Client: The target is a PIN domain-containing protein from the Terrabacteria group.

Target sequence: MRLAVDANVLIAELPRVRGRKLVKNPGLNLFIAAKAWEEAVYELPGKIDRIIRQSGMSSADGKAFLEACLALVLERVEIVEQSSYLNWREQALLRIPRDPGDWPTVALALSQDMAIWTNDQDFFGCGLPVWTTETLLAFLESNLLSDTP

Starting binder: SKEAREARRKQVEKMEAKIKKLMRKYKKSGGDDDGLFITIFRAILEFAAIVSKKPAKAILKALRDFQ

In silico complex, binder last:
Amino acid sequence: MRLAVDANVLIAELPRVRGRKLVKNPGLNLFIAAKAWEEAVYELPGKIDRIIRQSGMSSADGKAFLEACLALVLERVEIVEQSSYLNWREQALLRIPRDPGDWPTVALALSQDMAIWTNDQDFFGCGLPVWTTETLLAFLESNLLSDTP
Amino acid sequence: SKEAREARRKQVEKMEAKIKKLMRKYKKSGGDDDGLFITIFRAILEFAAIVSKKPAKAILKALRDFQ
Repeated sequence: MRLAVDANVLIAELPRVRGRKLVKNPGLNLFIAAKAWEEAVYELPGKIDRIIRQSGMSSADGKAFLEACLALVLERVEIVEQSSYLNWREQALLRIPRDPGDWPTVALALSQDMAIWTNDQDFFGCGLPVWTTETLLAFLESNLLSDTP
Repeated sequence: SKEAREARRKQVEKMEAKIKKLMRKYKKSGGDDDGLFITIFRAILEFAAIVSKKPAKAILKALRDFQ
């Protein structure tokens, strides 16, 4: 299953066990628009650091955790250059009128006929399949049970 | 294009120099500057967008091995 990943869902879920379970799943092929990746670059390390501090991890454990999260993203998520989806910008803007700033994720999905992984309701009704983290987990759990001998 | 490739090469060189400087500063602090640690990870993620994943992973490994 090919998914265009919303930067916000990556930032929110990667620090969680359920999020890393999805990112590791070999049945998922994960893509992020380069413009959306810029947002993740800015936010993700600070978000993970706040979670580490709130959890009470030692400094060493926290640094190892941050490294592991970023290594997983670099291994599993493909960054798609803007040139691959830029021609879809005007169409994408029409599809997400409530949050035009997310047009790069919609444009990527349109350009390569992908579903979108997001928890943001502003993507609903954009005319592409949309998976929340919960619905994606439920779908993969159902398929895993049906595929398991 | 040729202009796009040259711009990217300059961007790569600038980012490599930035990361090397941050890494030296972090090592000089004895690994105690948490703000600088986060800044280095942000730079590694940015670097991954302008190069293949392999160079960014190599820098990430070097930072891990310092710890």

Consultant: All structures and binding effects discussed here are model predictions, not experimental findings.

Client: In the first trial, how does L45M+Q67N compare with the starting binder in affinity?

Consultant: It is predicted to outperform it, and both substitutions carry forward. Binder Leu45, in helix 2, lies against target Trp37, Val41, Pro45 and Leu70, with a backbone hydrogen bond to Trp37. Methionine keeps all of this and also reaches target Ala40 and Leu44, so its longer, flexible chain may fill this hydrophobic patch better. At the binder's tail, Asn67 hydrogen-bonds to target Glu67, whereas glutamine rests on target Lys63. Either substitution could supply the gain.

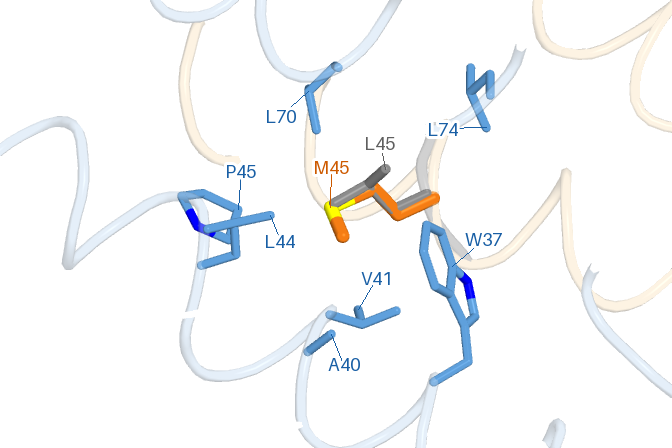
L45M, with the old side chain gray, the new one orange, and target residues including Trp37, Ala40, Val41 and Leu44 blue. The close-ups each come from a single predicted structure, whose polar contacts are dashed; only those that persist from model to model count as bonds in the text.

Client: After D34Y+I44V+E46Y+R64F, does the binder attach better than the best design so far?

Consultant: No, it is predicted to attach far less well, with no reliable bound arrangement. Before the change, binder Asp34 hydrogen-bonds to target Ser59 and forms a salt bridge with target Lys63, a charge pairing tyrosine cannot make. Binder Ile44 grazes target Leu74, while binder Glu46 and Arg64 touch target Val41 and Glu67, respectively. Exchanging charged residues for bulky rings may disrupt the fit, but no single culprit is isolated.

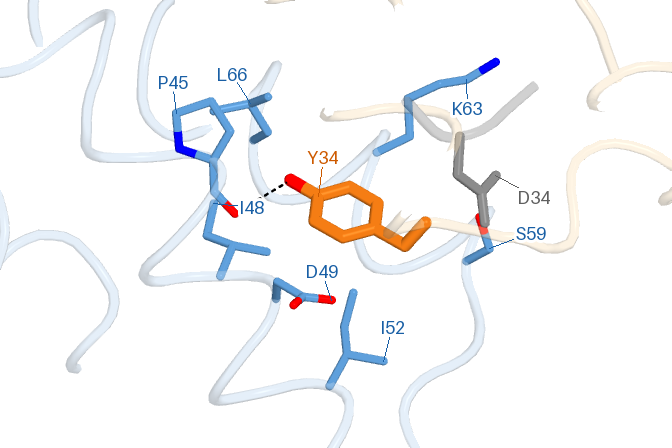
D34Y, with target residues including Asp49, Ser59, Lys63 and Leu66.

Client: What does R42L+K53A do to binding?

Consultant: Decline, by prediction. Binder Leu42 touches target Val41 and Pro45 but lacks arginine's hydrogen bond to the backbone of target Tyr42. In helix 3, binder Ala53 touches target Leu74 but lacks lysine's bond to the backbone of target Glu75. Nonpolar contact may be a poor exchange for these bonds, though the two effects cannot be separated.

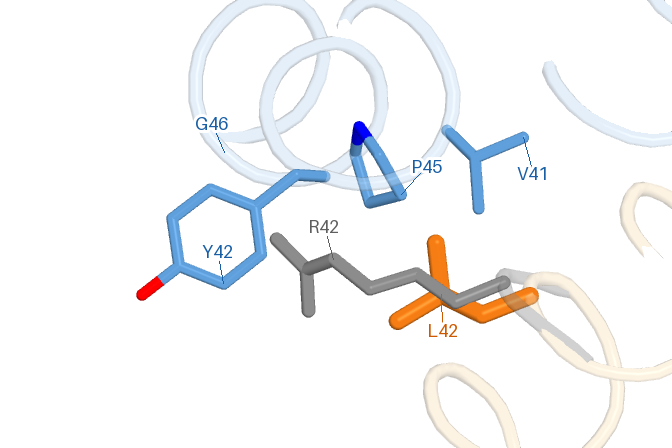
R42L, with target Val41, Tyr42, Pro45 and Gly46.

Client: Is E6K+D32K+A49L+R64E a favourable change for binding?

Consultant: Yes, it is predicted to be favourable, and all four are kept. Binder Ala49, in helix 2, only skims target Trp37 and Ile79, whereas leucine settles against target Ala34, Trp37 and Glu38. That added burial is a plausible but unproven source of the gain. Binder position 6 stays off the interface, and Lys32 just brushes target Lys63. Binder Glu64 keeps arginine's contact with target Glu67 but brings like charges together, so it may be merely tolerated.

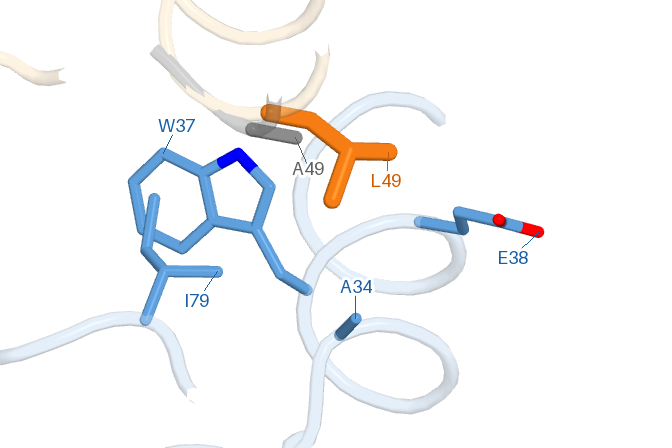
A49L, with target Ala34, Trp37, Glu38 and Ile79.

Client: How does I38M compare with the best design so far?

Consultant: Its predicted affinity is a close match, so it is not adopted. In helix 2, binder Ile38 touches target Pro45 and Asp49, while methionine touches Pro45 and Leu66. Contact with target Val41 also passes from binder Arg42 to Glu46. This looks like an even trade.

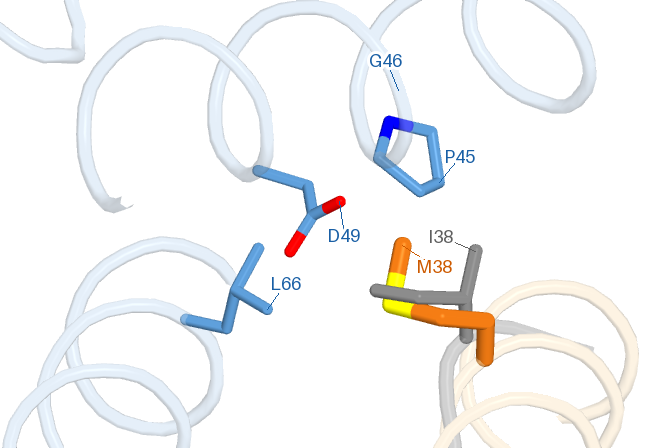
I38M, with target Pro45, Gly46, Asp49 and Leu66.

Client: Does the binder attach better after L60E?

Consultant: No, it is expected to attach far less well. Binder Leu60, in helix 3, sits against target Glu67, Leu70 and Ala71, while glutamate finds no lasting contact. Binder Phe37, Ile44 and Lys53 also lose packing. A carboxylate is probably unsuited to a largely nonpolar site bordered by an acidic residue.

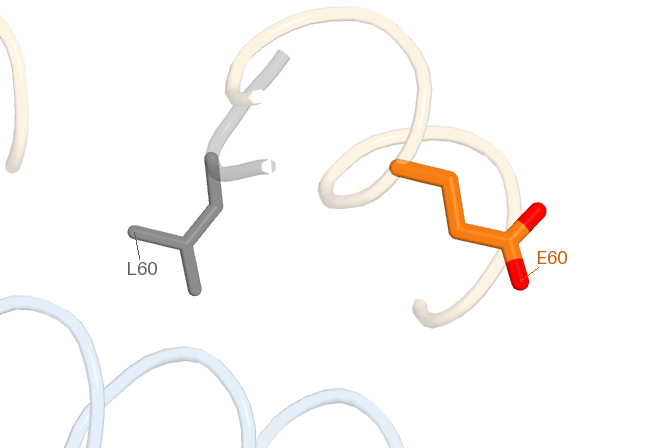
L60E, with the old binder laid onto the new pose and no target residue near enough to draw.

Client: What is the binding consequence of F41M+R42Q+E46K+L60Q, in brief?

Consultant: A predicted decline. Binder Phe41 covers target Leu66, Glu67 and Leu70, and methionine exchanges the Glu67 contact for Pro45. Binder Gln42 touches target Val41 and Pro45 but loses arginine's hydrogen bonds to the target backbone, while binder Lys46 leans more fully on Val41. Binder Gln60 gives up leucine's packing and scarcely reaches target Ala71. That fits a nonpolar preference at position 60, although the other substitutions may contribute.

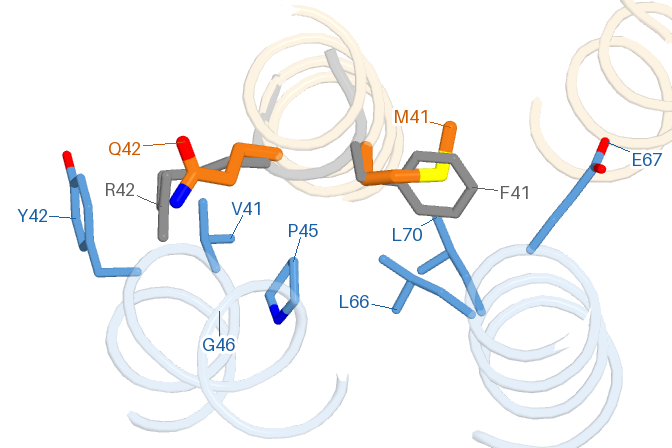
F41M and R42Q, with target residues including Val41, Pro45, Leu66 and Leu70.

Client: Is G31S favourable for binding?

Consultant: No, it is predicted to be unfavourable. This binder loop position makes a backbone hydrogen bond to target Lys63 as either glycine or serine, so the contacts do not explain the loss.

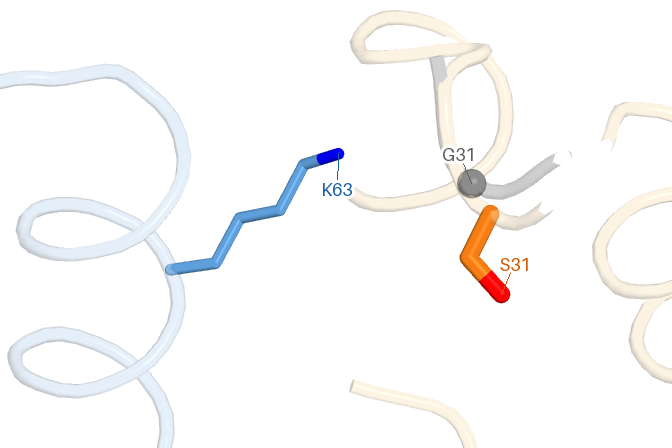
G31S, with target Lys63.

Client: How does the affinity of F37V+I44E+L49I+E64H compare with the best design so far?

Consultant: It is predicted to fall far short, and no trustworthy complex emerges. Beforehand, binder Phe37 spans target Lys63, Leu66 and Glu67, and binder Ile44 meets target Leu70. Valine offers less surface, and glutamate would put charge beside a leucine. Isoleucine also changes the shape of binder Leu49 at target Trp37, and histidine replaces binder Glu64 beside target Glu67. Any of these could contribute.

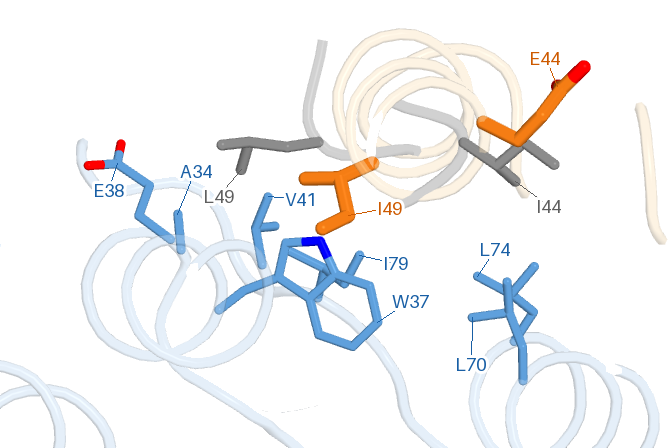
L49I and I44E laid onto the earlier design's pose, with target residues including Trp37, Glu38, Leu70 and Leu74.

Client: With L49R, does the binder attach better?

Consultant: No, less well in the model. Like leucine, binder Arg49 touches target Ala34, Trp37 and Glu38, and it adds a salt bridge to Glu38. The cost of partly burying a charge may outweigh that pairing, so a new salt bridge need not be a gain.

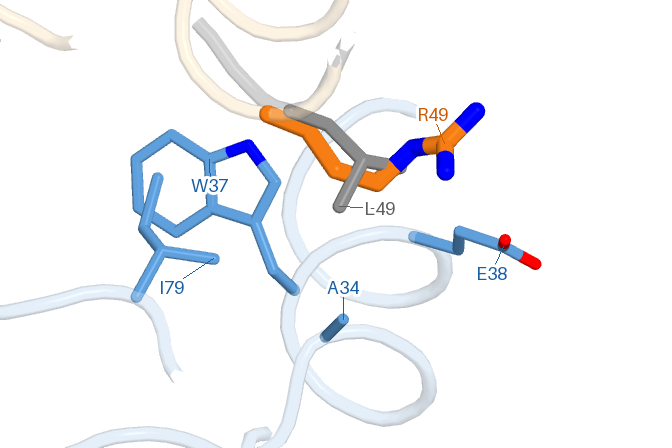
L49R, with target Ala34, Trp37, Glu38 and Ile79.

Client: Sum up the effect of A48I on binding.

Consultant: A large predicted decline. Binder Ala48, in helix 2, lightly touches target Trp37, Leu74 and Ile79. Isoleucine presses against Leu74 and Ile79, while the salt bridge from binder Lys57 to target Glu75 disappears. The branched side chain may be too bulky where the two proteins come close.

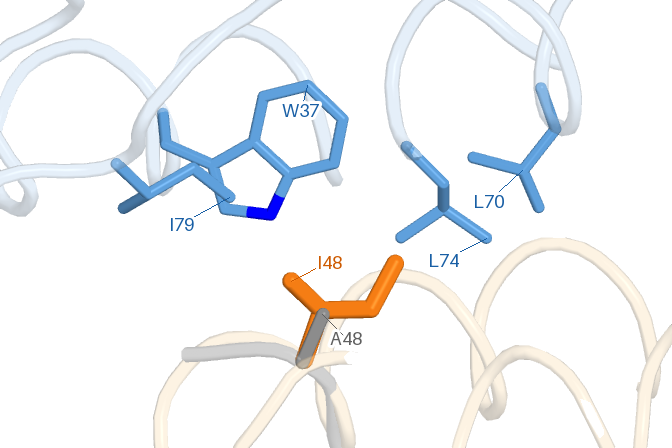
A48I, with target Trp37, Leu70, Leu74 and Ile79.

Client: Would A4Q+G31S+I38M+A62Q be a favourable change?

Consultant: Yes, the prediction is favourable, and all four carry forward. Binder positions 4 and 62 have no persistent target contact before or after. Binder Ser31 keeps the backbone bond to target Lys63, and binder Met38 again trades target Asp49 for Leu66. On their own, G31S is unfavourable and I38M neutral, so the gain may come from the glutamines or from the combination. The contacts do not settle it.

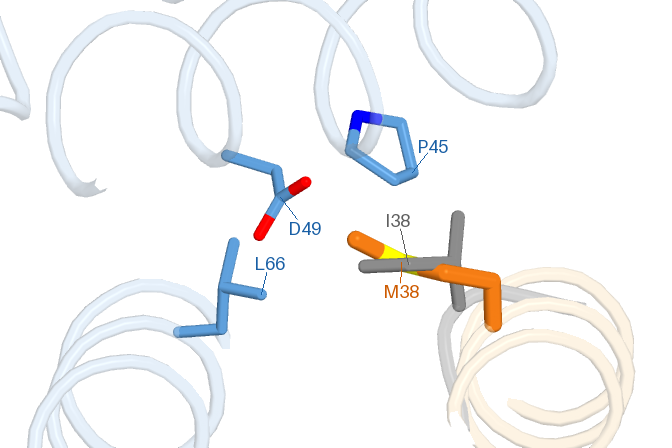
I38M, with target Pro45, Asp49 and Leu66.

Client: Where does R8H+D34Q+R42W+K53Y stand against the best design so far?

Consultant: Far short in predicted affinity, with no dependable placement on the target. The substitutions remove the charges that pair binder Arg8 with target Glu81 and binder Asp34 with target Lys63. They also put aromatic rings in place of binder Arg42 and Lys53, which hydrogen-bond to the target backbone. Losing these polar links together is a likely cause, but their individual shares are unknown.

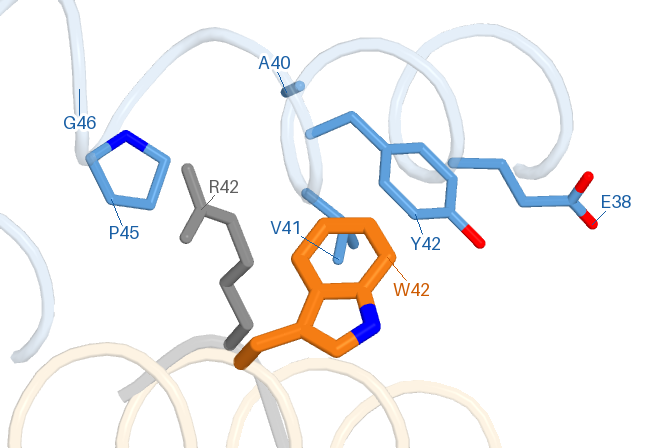
R42W laid onto the earlier design's pose, with target residues including Val41, Tyr42 and Pro45.

Client: Does E16K+A17K+L22N+R42K make the binder attach better?

Consultant: No, it is predicted to attach far less well, and its bound position is uncertain. Lysine retains the charge of binder Arg42 but may not reproduce its hydrogen bonds to the backbone of target Val41 and Tyr42. Binder Glu16, Ala17 and Leu22 lie in helix 1 without steady target contact, so replacing them might instead disturb the binder's own fold.

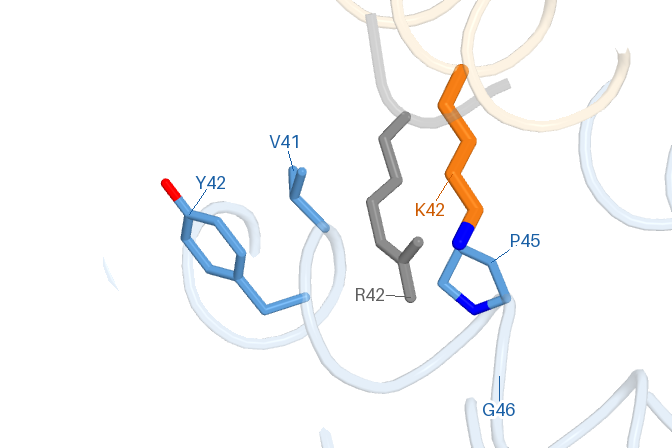
R42K laid onto the earlier design's pose, with target Val41, Tyr42, Pro45 and Gly46.

Client: What is the binding consequence of E46K?

Consultant: None, or nearly none, by prediction, so binder Glu46 stays. Both side chains rest on target Val41, and the variant adds a contact between binder Ala56 and target Leu74. The Val41 contact probably uses the hydrocarbon stem of the side chain, leaving the sign of the charge unimportant.

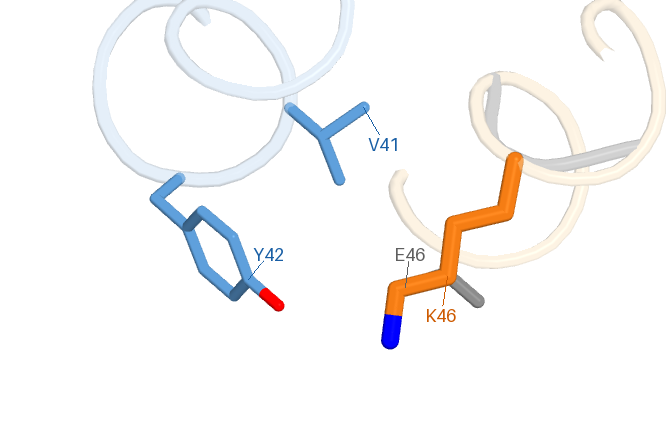
E46K, with target Val41 and Tyr42.

Client: Is P55A favourable for binding the target?

Consultant: Yes, it is computed to be favourable, and it is kept. Neither residue at this binder position in helix 3 holds a target contact, and the salt bridge from binder Arg8 to target Glu81 is lost, so the contacts offer no explanation. Alanine may let the helix settle more comfortably.

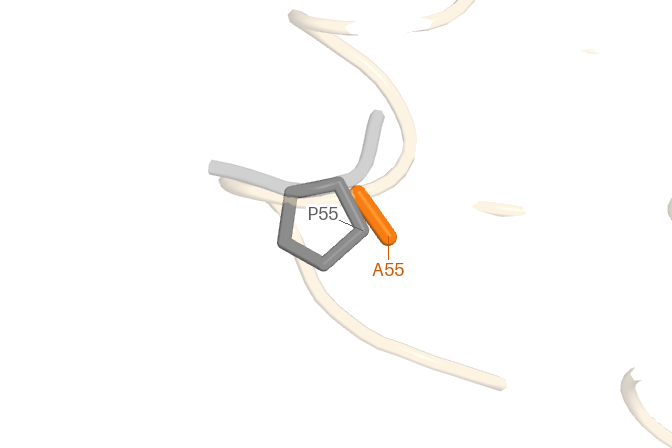
P55A, with no target residue near enough to draw.

Client: How does E46W+L60Q compare in affinity with the best design so far?

Consultant: It is predicted to fall far short. Binder Trp46 extends beyond target Val41 to Glu38 and Tyr42. Binder Gln60 touches target Leu70, Ala71 and Leu74 but loses leucine's contact with Glu67. Binder Met45 also leaves target Leu70, and binder Tyr26 loses its hydrogen bond to target Lys63. A polar amide in leucine's site is again suspect, though tryptophan's bulk may share the blame.

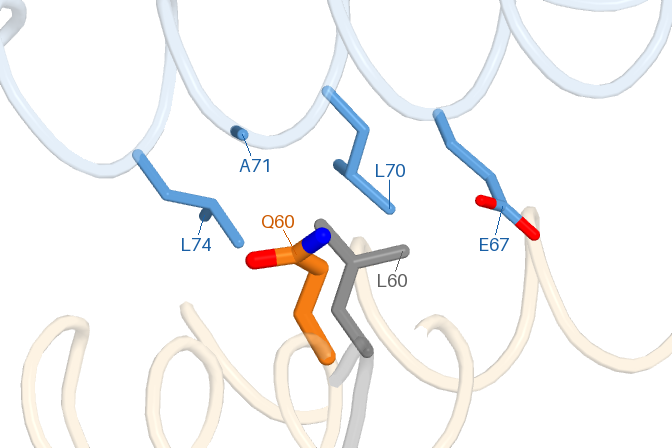
L60Q, with target Glu67, Leu70, Ala71 and Leu74.

Client: After F37L+E46M+K57R+E64D, does the binder attach better?

Consultant: No, it is modelled as attaching less well. Binder Leu37 keeps target Lys63 and Leu66 but misses Glu67, and binder Met46 still touches target Val41. Binder Arg57 rests on target Leu74 and Glu75 without lysine's salt bridge. Binder Asp64, still near target Glu67, pairs with target Lys63, which loses its bonds to binder Tyr26, Ser31 and Asp34. Disrupting that network may cost more than the new pair returns.

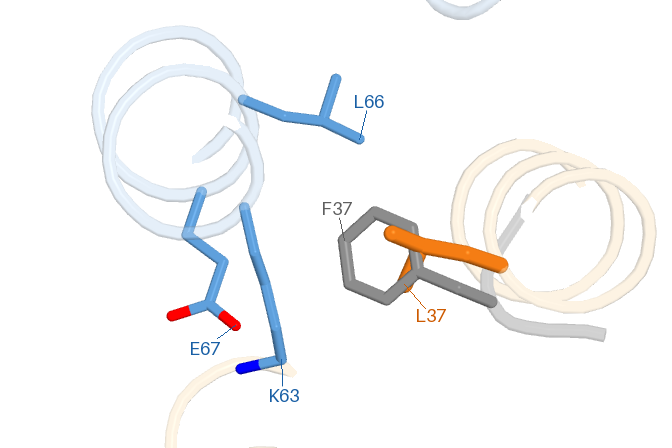
F37L, with target Lys63, Leu66 and Glu67.

Client: Which design is best overall?

Consultant: The one carrying A4Q+E6K+G31S+D32K+I38M+L45M+A49L+P55A+A62Q+R64E+Q67N. It is predicted to bind far better than the starting binder, with a confidently modelled interface.

Final sequence: SKEQRKARRKQVEKMEAKIKKLMRKYKKSGSKDDGLFMTIFRAIMEFALIVSKKAAKAILKQLEDFN

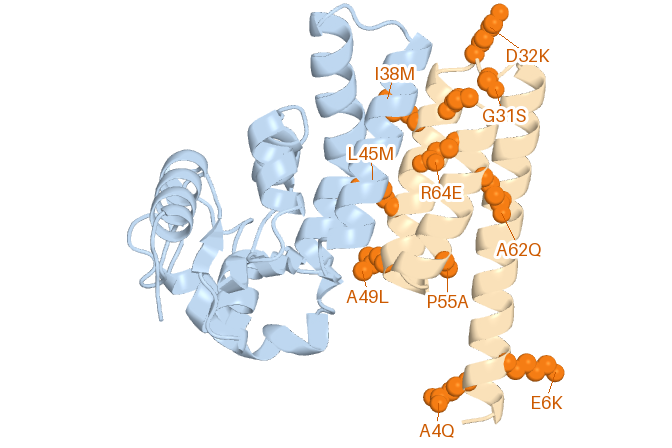
The whole final complex, with the target pale blue, the binder pale orange and the side chains that differ from the start as orange spheres.

Client: What does this target want from a binder?

Consultant: The predictions favour a hydrophobic face laid against the target helices bearing Trp37, Val41, Pro45, Leu66 and Leu70. Binder Phe37, Met38, Phe41, Met45, Leu49 and Leu60 supply it. Single substitutions give the clearest support for leucine over a charged residue at 49 and 60, and for a small side chain at 48. Binder position 38 accepts isoleucine or methionine, and 46 accepts glutamate or lysine.

Around that face, the favoured designs keep polar anchors, though the evidence comes from combined substitutions. Binder Arg42 and Lys53 hydrogen-bond to the target backbone, binder Lys57 pairs with target Glu75, and binder Tyr26, Asp34 and the backbone at 31 hold target Lys63. The predictions argue against polar residues at 60, arginine at 49, added bulk at 48, and trading those anchors for nonpolar or aromatic side chains.